# Mutating a nanobody against a PilZ domain protein

The starting design is a 124-residue nanobody for which no binding pose is predicted with confidence. Its target is a PilZ domain-containing protein from an unclassified Candidatus Aminicenantes bacterium. All structures and outcomes here are model predictions, and experiments might disagree with them.

Target sequence: MKNKNHQSPKRTVRPELTDGFHLPLPMEVEGKDAFGQNFKEKTSLTYISHYGSSFFLKTPVTLGEILRLSIDLPPKLTDNQPLKLILKGEVIFIENSRSQDGGRRVSTKFRSKYIIAPEKD

Starting nanobody: QVQLQESGGGLVQTGGSLRLSCKASGRTVSYLLFAWSRQAPGKQREFVASIYWSDGSTYYSGSVKGRFTVSRDNAKETVYLQMNDLKPEDSAVYYCAALDENYYPRSINDFQYWGRGTQVTVSS

Here is the predicted structure of the unmutated complex.
Amino acid sequence: MKNKNHQSPKRTVRPELTDGFHLPLPMEVEGKDAFGQNFKEKTSLTYISHYGSSFFLKTPVTLGEILRLSIDLPPKLTDNQPLKLILKGEVIFIENSRSQDGGRRVSTKFRSKYIIAPEKD
Amino acid sequence: QVQLQESGGGLVQTGGSLRLSCKASGRTVSYLLFAWSRQAPGKQREFVASIYWSDGSTYYSGSVKGRFTVSRDNAKETVYLQMNDLKPEDSAVYYCAALDENYYPRSINDFQYWGRGTQVTVSS
Repeated sequence: MKNKNHQSPKRTVRPELTDGFHLPLPMEVEGKDAFGQNFKEKTSLTYISHYGSSFFLKTPVTLGEILRLSIDLPPKLTDNQPLKLILKGEVIFIENSRSQDGGRRVSTKFRSKYIIAPEKD
Repeated sequence: QVQLQESGGGLVQTGGSLRLSCKASGRTVSYLLFAWSRQAPGKQREFVASIYWSDGSTYYSGSVKGRFTVSRDNAKETVYLQMNDLKPEDSAVYYCAALDENYYPRSINDFQYWGRGTQVTVSS
């Protein structure tokens, strides 16, 4: 219940608009790849809404996989503290075309409440 | 249709190196994703490494990352697997495989074209 009403975006992205936001924040994604191995990849958030997020991912993943997302929050929202938004997302869409850097746009639907945590060592 | 032929396998001592080659023929390689897989007796086939021909993007299994390098030679239409710091658990038949890059692989078993394999044996 806390963090929803204040000057910050809170545990969930505010959904007052019907659309999400195109917000290029640094992030880290981890989970299992399409070959069954653990992976961790640094990338950038491209879109976030109340219900999910999109980002580019070079690691091949499968539909239905649950990924851990760790998104760097903007300093303006954290009083210049290095805080991260942490959630789990289920892969619901993988864009077929590859970007110039070899990745594909992946969209996730959130499957957990978010946690705001400090950046660790 | 694409035909793949592996070479370069053999017997090597622990800590040694081998370089495998995969020669592709039949159609233009420019739209292919190449992968190396391996299979030891009584075990399932496992992914080793892959490379997109078009841009050279690579991906490695965790068990070989840092020890193996996949690369390509455009002029020879050949994919290589440089295997360094070999261990007995790397012993297997190594297979080259290819997939049209417009298909998204969901497992190593989704690859369309396969070579006959080359044996790698790492002795203690």

Residues are numbered sequentially along each chain, without an antibody numbering scheme. Mutations are always in the nanobody, and each variant is made from and compared with the running best, initially the starting design.

## Variant 1: Y52M/E101Q/S107L

Y52M/E101Q/S107L ranks lower than the starting design. It trades an aromatic ring in CDR2 for a flexible chain, while CDR3 loses a negative charge and gains a leucine. Neither design docks convincingly, so contacts cannot explain the difference.

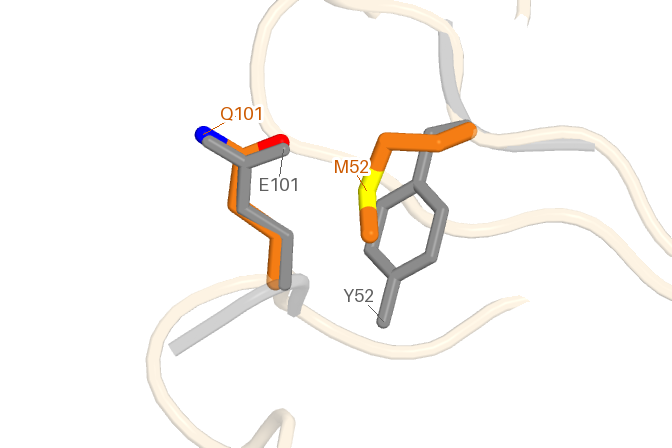
Y52M and E101Q, with the old binder laid onto the new pose, old side chains gray and new ones orange; target residues, blue in the close-ups, are too distant to appear. Only one of the repeated predictions is pictured each time, with dashes for its possible hydrogen bonds; only those that persist from model to model count as bonds in the text.

## Variant 2: Y52N/D55F/Y104L

With Y52N/D55F/Y104L, predicted binding is reduced. Two tyrosines, in CDR2 and CDR3, give way to smaller residues, and a CDR2 carboxylate becomes a hydrophobic ring. The placement stays uncertain, and the three effects cannot be separated.

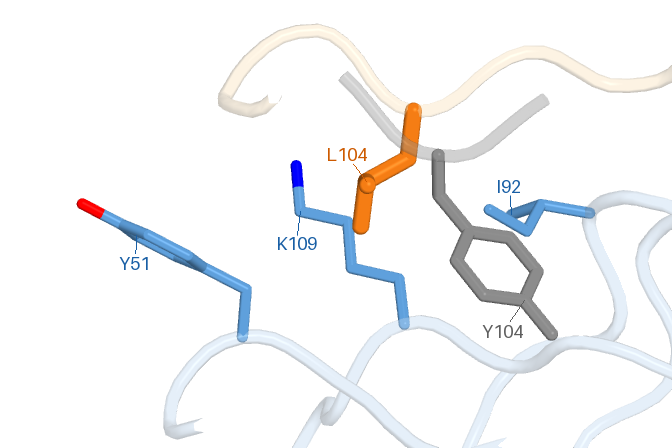
Y104L near target Y51, I92 and K109, with the old binder laid onto the new pose.

## Variant 3: Y59Q

Y59Q ranks lower. Glutamine preserves hydrogen-bonding ability at this CDR2 position but lacks tyrosine's flat packing surface. With no reliable pose for either design, the cause remains open, and the starting design stays the running best.

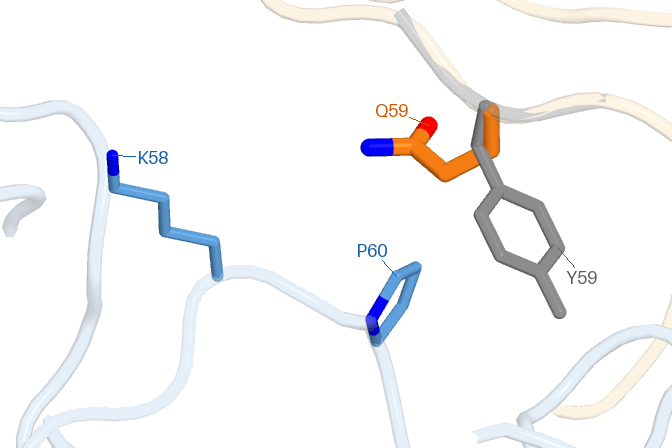
Y59Q near target K58 and P60, with the old binder laid onto the new pose.

## Variant 4: Y52W

Y52W is predicted to boost binding greatly and becomes the running best. A defined pose emerges, with the CDR2 tryptophan lying against target F35 and P60. Its broad indole ring suits aromatic and proline surfaces, and plausibly covers this patch better than tyrosine can. The earlier methionine and asparagine offered no such ring, although both came with other mutations.

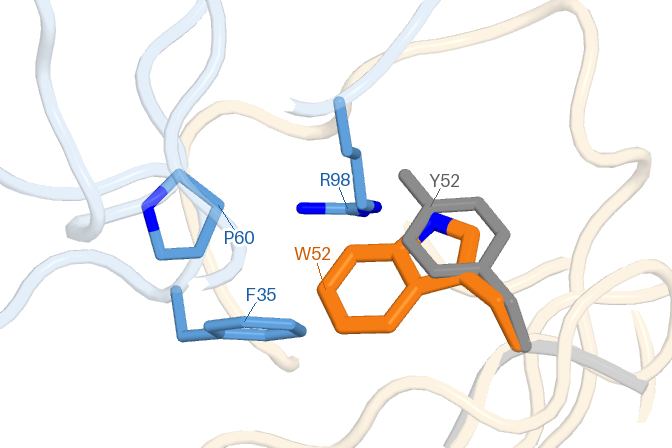
Y52W with target F35, P60 and R98, the old binder laid onto the new pose.

## Variant 5: L99Y/S107L/I108L

L99Y/S107L/I108L ranks far lower. In the running best, CDR3 residue L99 touches target Q7, while S107 and I108 form backbone-to-backbone hydrogen bonds with target A34 and F35. The variant has no dependable pose. Backbone pairing requires a close approach, which larger or differently branched side chains may obstruct, but no single mutation can be blamed.

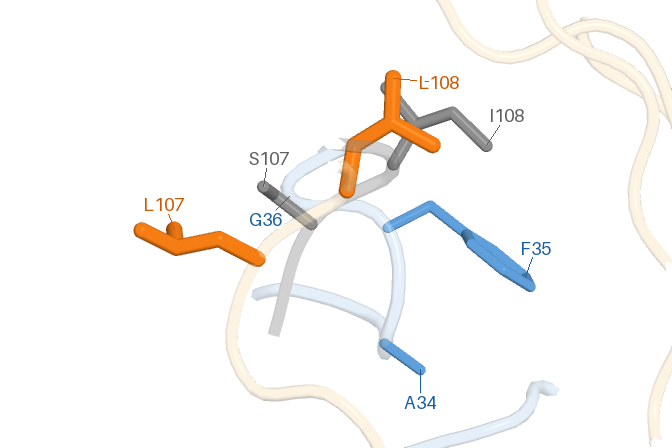
I108L and S107L beside target A34, F35 and G36.

## Variant 6: D55Y/L99F/P105A

Under D55Y/L99F/P105A, the modelled interface deteriorates sharply. Beforehand, D55 in CDR2 forms a salt bridge with target R98, and CDR3 residues L99 and P105 rest against target Q7 and A34. Afterwards the docking is uncertain. Losing the charge pair could contribute, as could added bulk at 99 or a looser loop without proline.

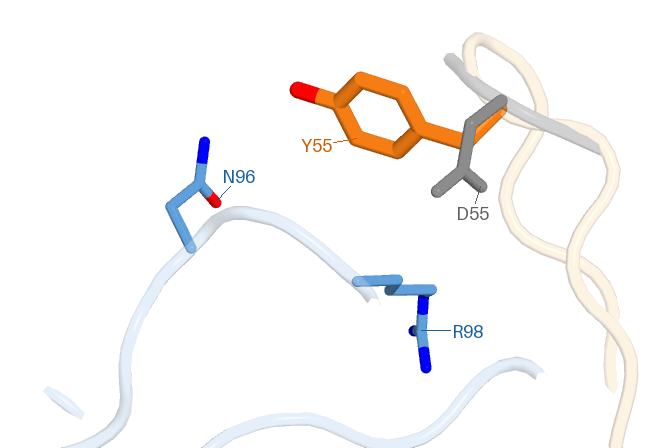
D55Y near target N96 and R98, with the variant laid onto the earlier design's pose.

## Variant 7: R106K/S107G

R106K/S107G improves predicted binding and is carried forward. In CDR3, R106 had touched target H6 and T62, hydrogen-bonded to the backbones of G36 and L63, and formed a salt bridge with E65. K106 simply packs against target P9 and T62, while G107 retains the backbone bond to A34.

The pose shifts. Nanobody W52 gains contact with target R104, and D55 packs against R98 and forms a salt bridge with R104. Nanobody L33 and S50 leave target F35, and F47 leaves Q37. A slimmer lysine and a flexible glycine may let the loop settle better, though their contributions are not separable.

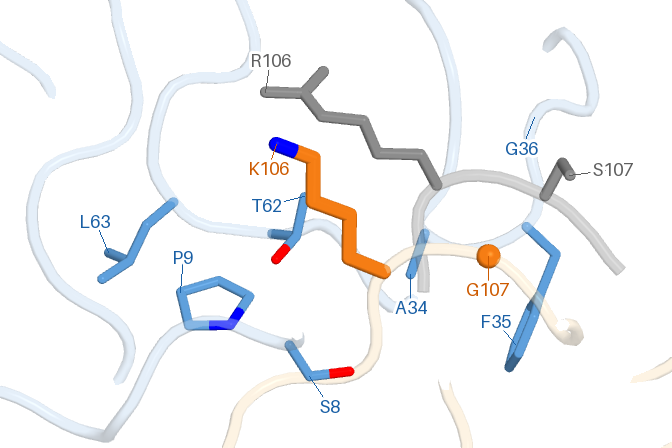
R106K and S107G among target S8, P9, A34, F35, G36, T62 and L63.

## Variant 8: T28S/S57T/P105V

T28S/S57T/P105V ranks higher and becomes the running best. CDR1 position 28 has no consistent target contact either way. In CDR2, T57 keeps serine's packing against target R98 and adds a hydrogen bond to it. In CDR3, V105 preserves proline's contacts with target A34 and F35 and its backbone bond to T62.

Nanobody Y104 also gains a backbone hydrogen bond to target S8. Meanwhile L99 leaves S8, and D55 loses its R98 packing and R104 salt bridge. The new hydrogen bonds may outweigh these losses, but the gain belongs to the three mutations together.

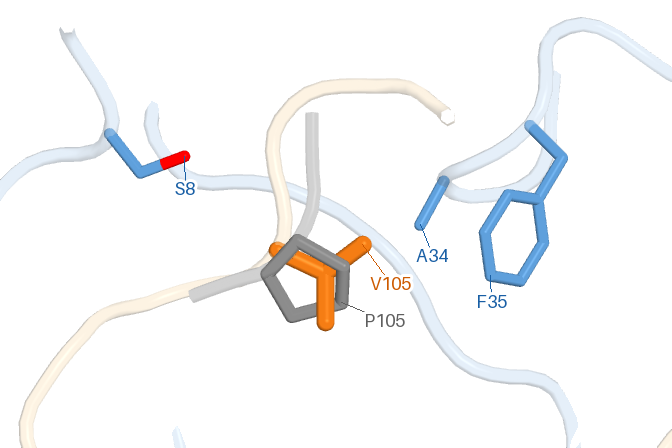
P105V beside target S8, A34 and F35.

## Variant 9: I108M

I108M is predicted to diminish binding greatly. Both residues at this CDR3 position pack against target F35, and the only contact lost is between nanobody K106 and target S8. That hardly explains so large a drop. Possibly the compact, branched isoleucine steadies the loop in a way that flexible methionine cannot.

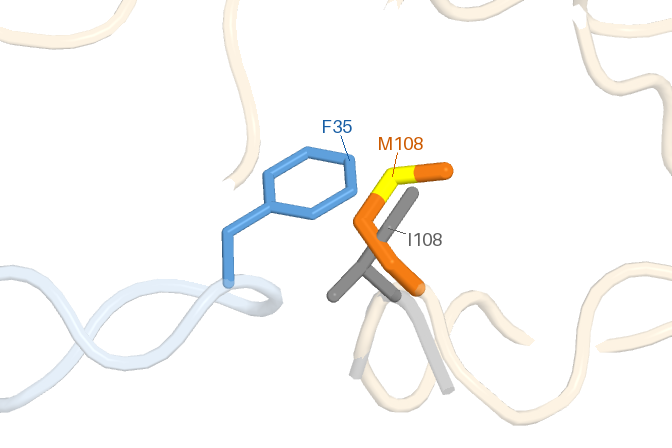
I108M against target F35.

## Variant 10: Y104V

With Y104V, predicted binding is reduced. This CDR3 tyrosine spans target P9, K10, R11, L63 and I94. Valine keeps P9, R11, I94 and the backbone pairing with P9, and picks up T62, but loses K10, L63 and the backbone bond to S8. In CDR2, W52 now touches target R98, while T57 loses its hydrogen bond to it. Valine seems too short to fill the space between the target's N-terminal segment and its hydrophobic L63 and I94.

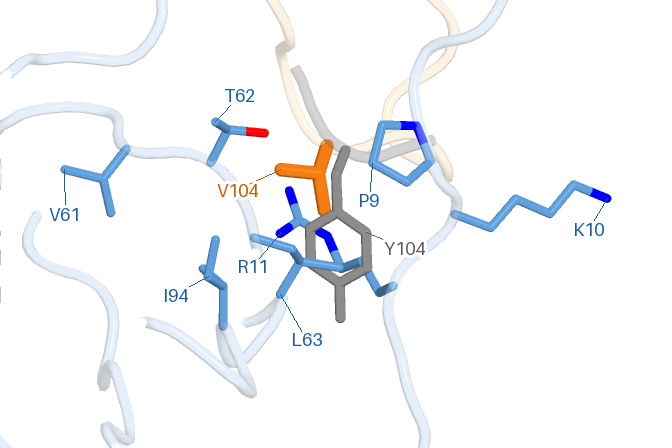
Y104V among target P9, K10, R11, V61, T62, L63 and I94.

## Variant 11: K106R/G107S

K106R/G107S ranks much lower. K106 had been lying against target S8 and P9, with G107 bonded to the A34 backbone, and now no reliable pose is found. The same arginine and serine allowed a defined pose before variant 7. Their effect therefore appears to depend on context, perhaps on the neighbouring V105 acquired in variant 8.

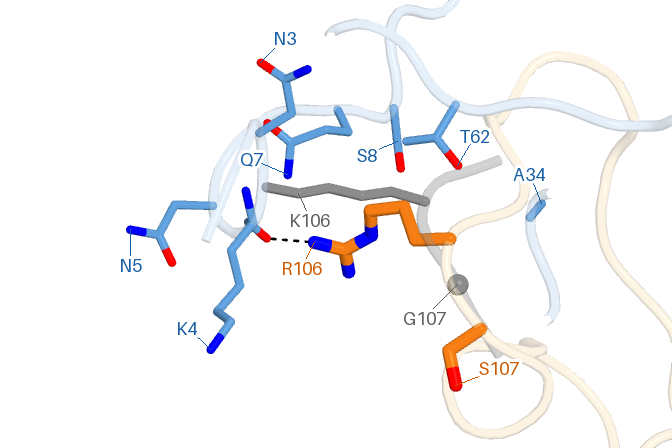
K106R and G107S with target N3, K4, N5, Q7, S8, A34 and T62.

## Variant 12: D55Q

The modelled interface deteriorates greatly with D55Q. The CDR2 salt bridge to target R98 gives way to packing and a hydrogen bond to that arginine's backbone. Nanobody T57 loses its own bond to R98, Y103 moves from target H6 to Q7, and N109 loses its bond to target N3. New contacts from W52 to target R98 and T57 to target G102 do not compensate. As the only mutation, this suggests that a short, negatively charged side chain helps position CDR2 against the arginine.

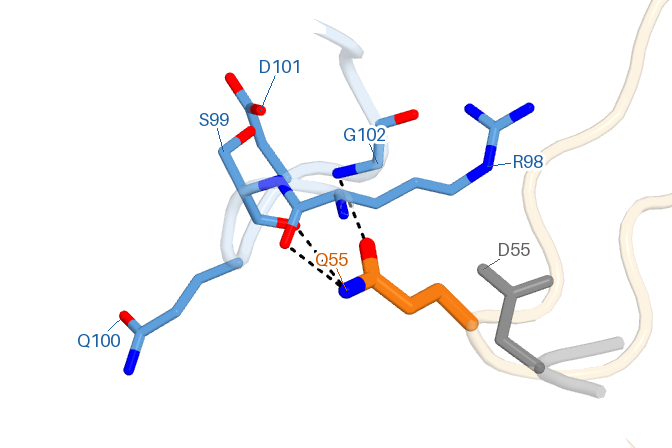
D55Q beside target R98, S99, Q100, D101 and G102.

## Variant 13: T57R/Y103N/V105P

T57R/Y103N/V105P greatly reduces predicted binding, and the pose becomes uncertain. T57R puts a positive charge where threonine bonded to target R98, inviting repulsion. Y103N removes a CDR3 ring that covered target H6, S8, P9 and K10. V105P restores the original proline beside target A34 and F35. Any of these could contribute.

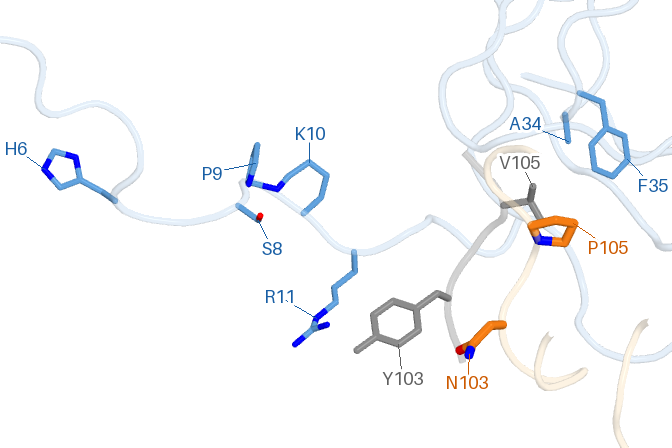
V105P and Y103N with target H6, S8, P9, K10, R11, A34 and F35.

## Variant 14: W52R/V105P

W52R/V105P ranks far lower, with no convincing placement. W52 had packed against target P60 and R104, and V105 against A34 and F35. Arginine at 52 sacrifices the indole and brings like charges together. Since P105 was compatible with earlier poses, W52R is the likelier cause, although it is not tested alone.

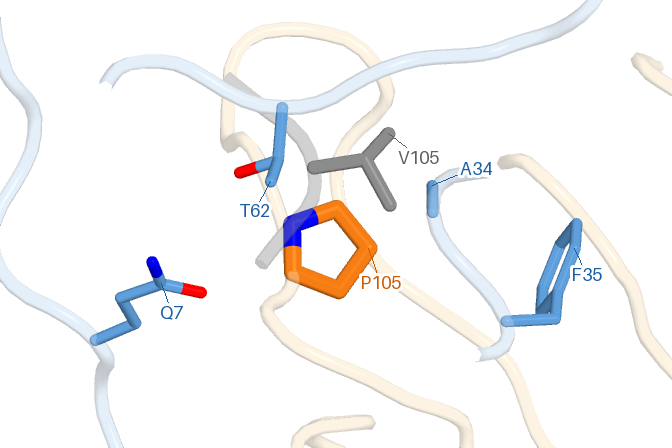
V105P near target Q7, A34, F35 and T62.

## Variant 15: N102K/Y113R

N102K/Y113R is predicted to diminish binding severely. In CDR3, N102 had paired its backbone with target R11, and Y113 had rested against target K2. The variant no longer docks with confidence. Both mutations add positive charge beside a basic target residue, so repulsion is a reasonable inference.

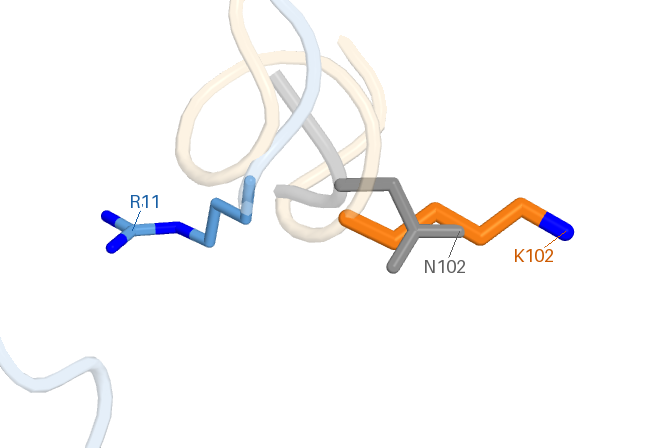
N102K beside target R11, with the variant laid onto the earlier design's pose.

## Variant 16: Y59P/F111M

With Y59P/F111M, predicted binding falls steeply and the pose is lost. Nanobody Y59 had hydrogen-bonded to target D33 and packed against D33, F35, T59 and P60. F111 in CDR3 had also touched target F35, with a backbone bond to N3. The pair strips two aromatic partners from F35, and proline may additionally distort the CDR2 backbone.

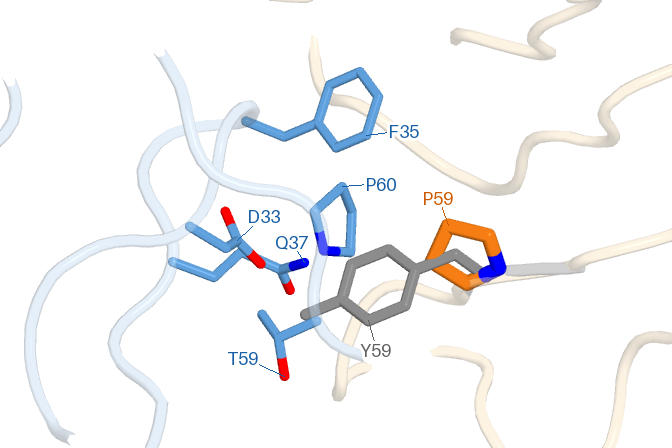
Y59P with target D33, F35, Q37, T59 and P60, the variant laid onto the earlier design's pose.

## Variant 17: K106T/F111I

K106T/F111I ranks much lower and lacks a well-defined pose. Threonine is shorter than the lysine that reached along target S8 and P9, and isoleucine cannot reproduce the ring contact with target F35. Both residues also branch close to the backbone, which might disturb CDR3. Their individual effects are unresolved.

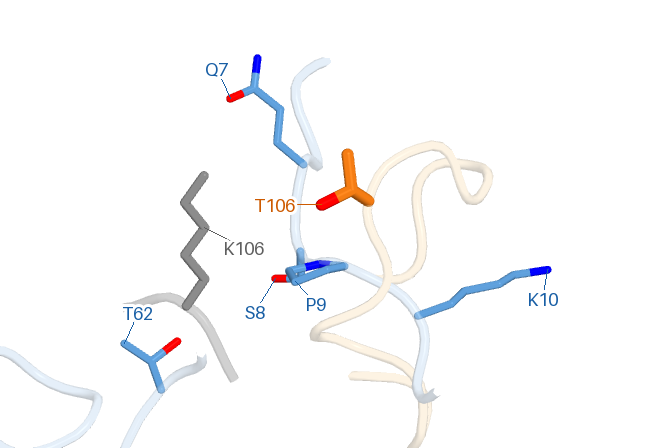
K106T with target Q7, S8, P9, K10 and T62, the variant laid onto the earlier design's pose.

## Variant 18: Y59T/N109Q/Y113N

For Y59T/N109Q/Y113N, the modelled interface deteriorates markedly, leaving no trustworthy pose. Threonine keeps a hydroxyl at 59 but probably cannot reach target D33 or cover F35 and P60 as tyrosine did. N109Q lengthens a CDR3 residue that made a backbone hydrogen bond to target N3, and Y113N removes the ring against target K2. Lost aromatic packing is a plausible, unproven cause.

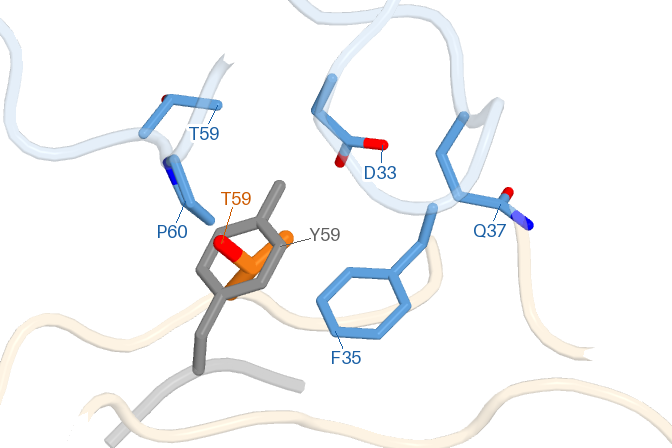
Y59T near target D33, F35, Q37, T59 and P60.

## The resulting design

The best design overall is variant 8, which carries T28S/Y52W/S57T/P105V/R106K/S107G. It ranks far higher than the start, and its predicted interface is moderately confident.

Final nanobody: QVQLQESGGGLVQTGGSLRLSCKASGRSVSYLLFAWSRQAPGKQREFVASIWWSDGTTYYSGSVKGRFTVSRDNAKETVYLQMNDLKPEDSAVYYCAALDENYYVKGINDFQYWGRGTQVTVSS

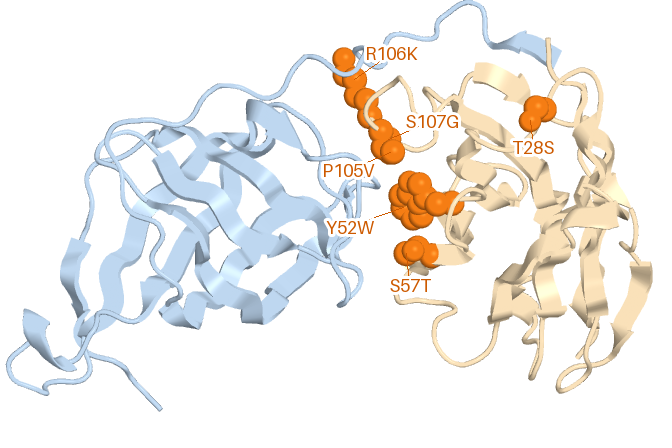
The whole final complex, with the target pale blue, the binder pale orange and side chains that differ from the start as orange spheres.

## What this target wants from a binder

The predictions favor aromatic and compact hydrophobic residues around target F35 and P60. Nanobody F47, Y59, V105, I108 and F111 surround F35, while W52 and Y59 cover P60, with Y59 also bonding to target D33. The clearest single-mutation evidence supports tryptophan over tyrosine at 52 and isoleucine over methionine at 108.

At target R98, they favor aspartate at nanobody position 55, with a small hydroxyl-bearing neighbour such as T57.

Along the target's N-terminal segment, M1 to R11, they favor a CDR3 that offers backbone hydrogen bonds and tyrosines at 103, 104 and 113. Of these, only Y104 is tested alone, and its ring also reaches target L63 and I94. K106 and G107 are preferred as a pair, with the glycine bonded to the target's A34 backbone.

The predictions disfavor neutralizing D55, shrinking the interface aromatics and crowding the CDR3 backbone near target A34. They also argue against new positive charges facing target K2, R11, R98 or R104, although the evidence on crowding and positive charge comes only from combined mutations.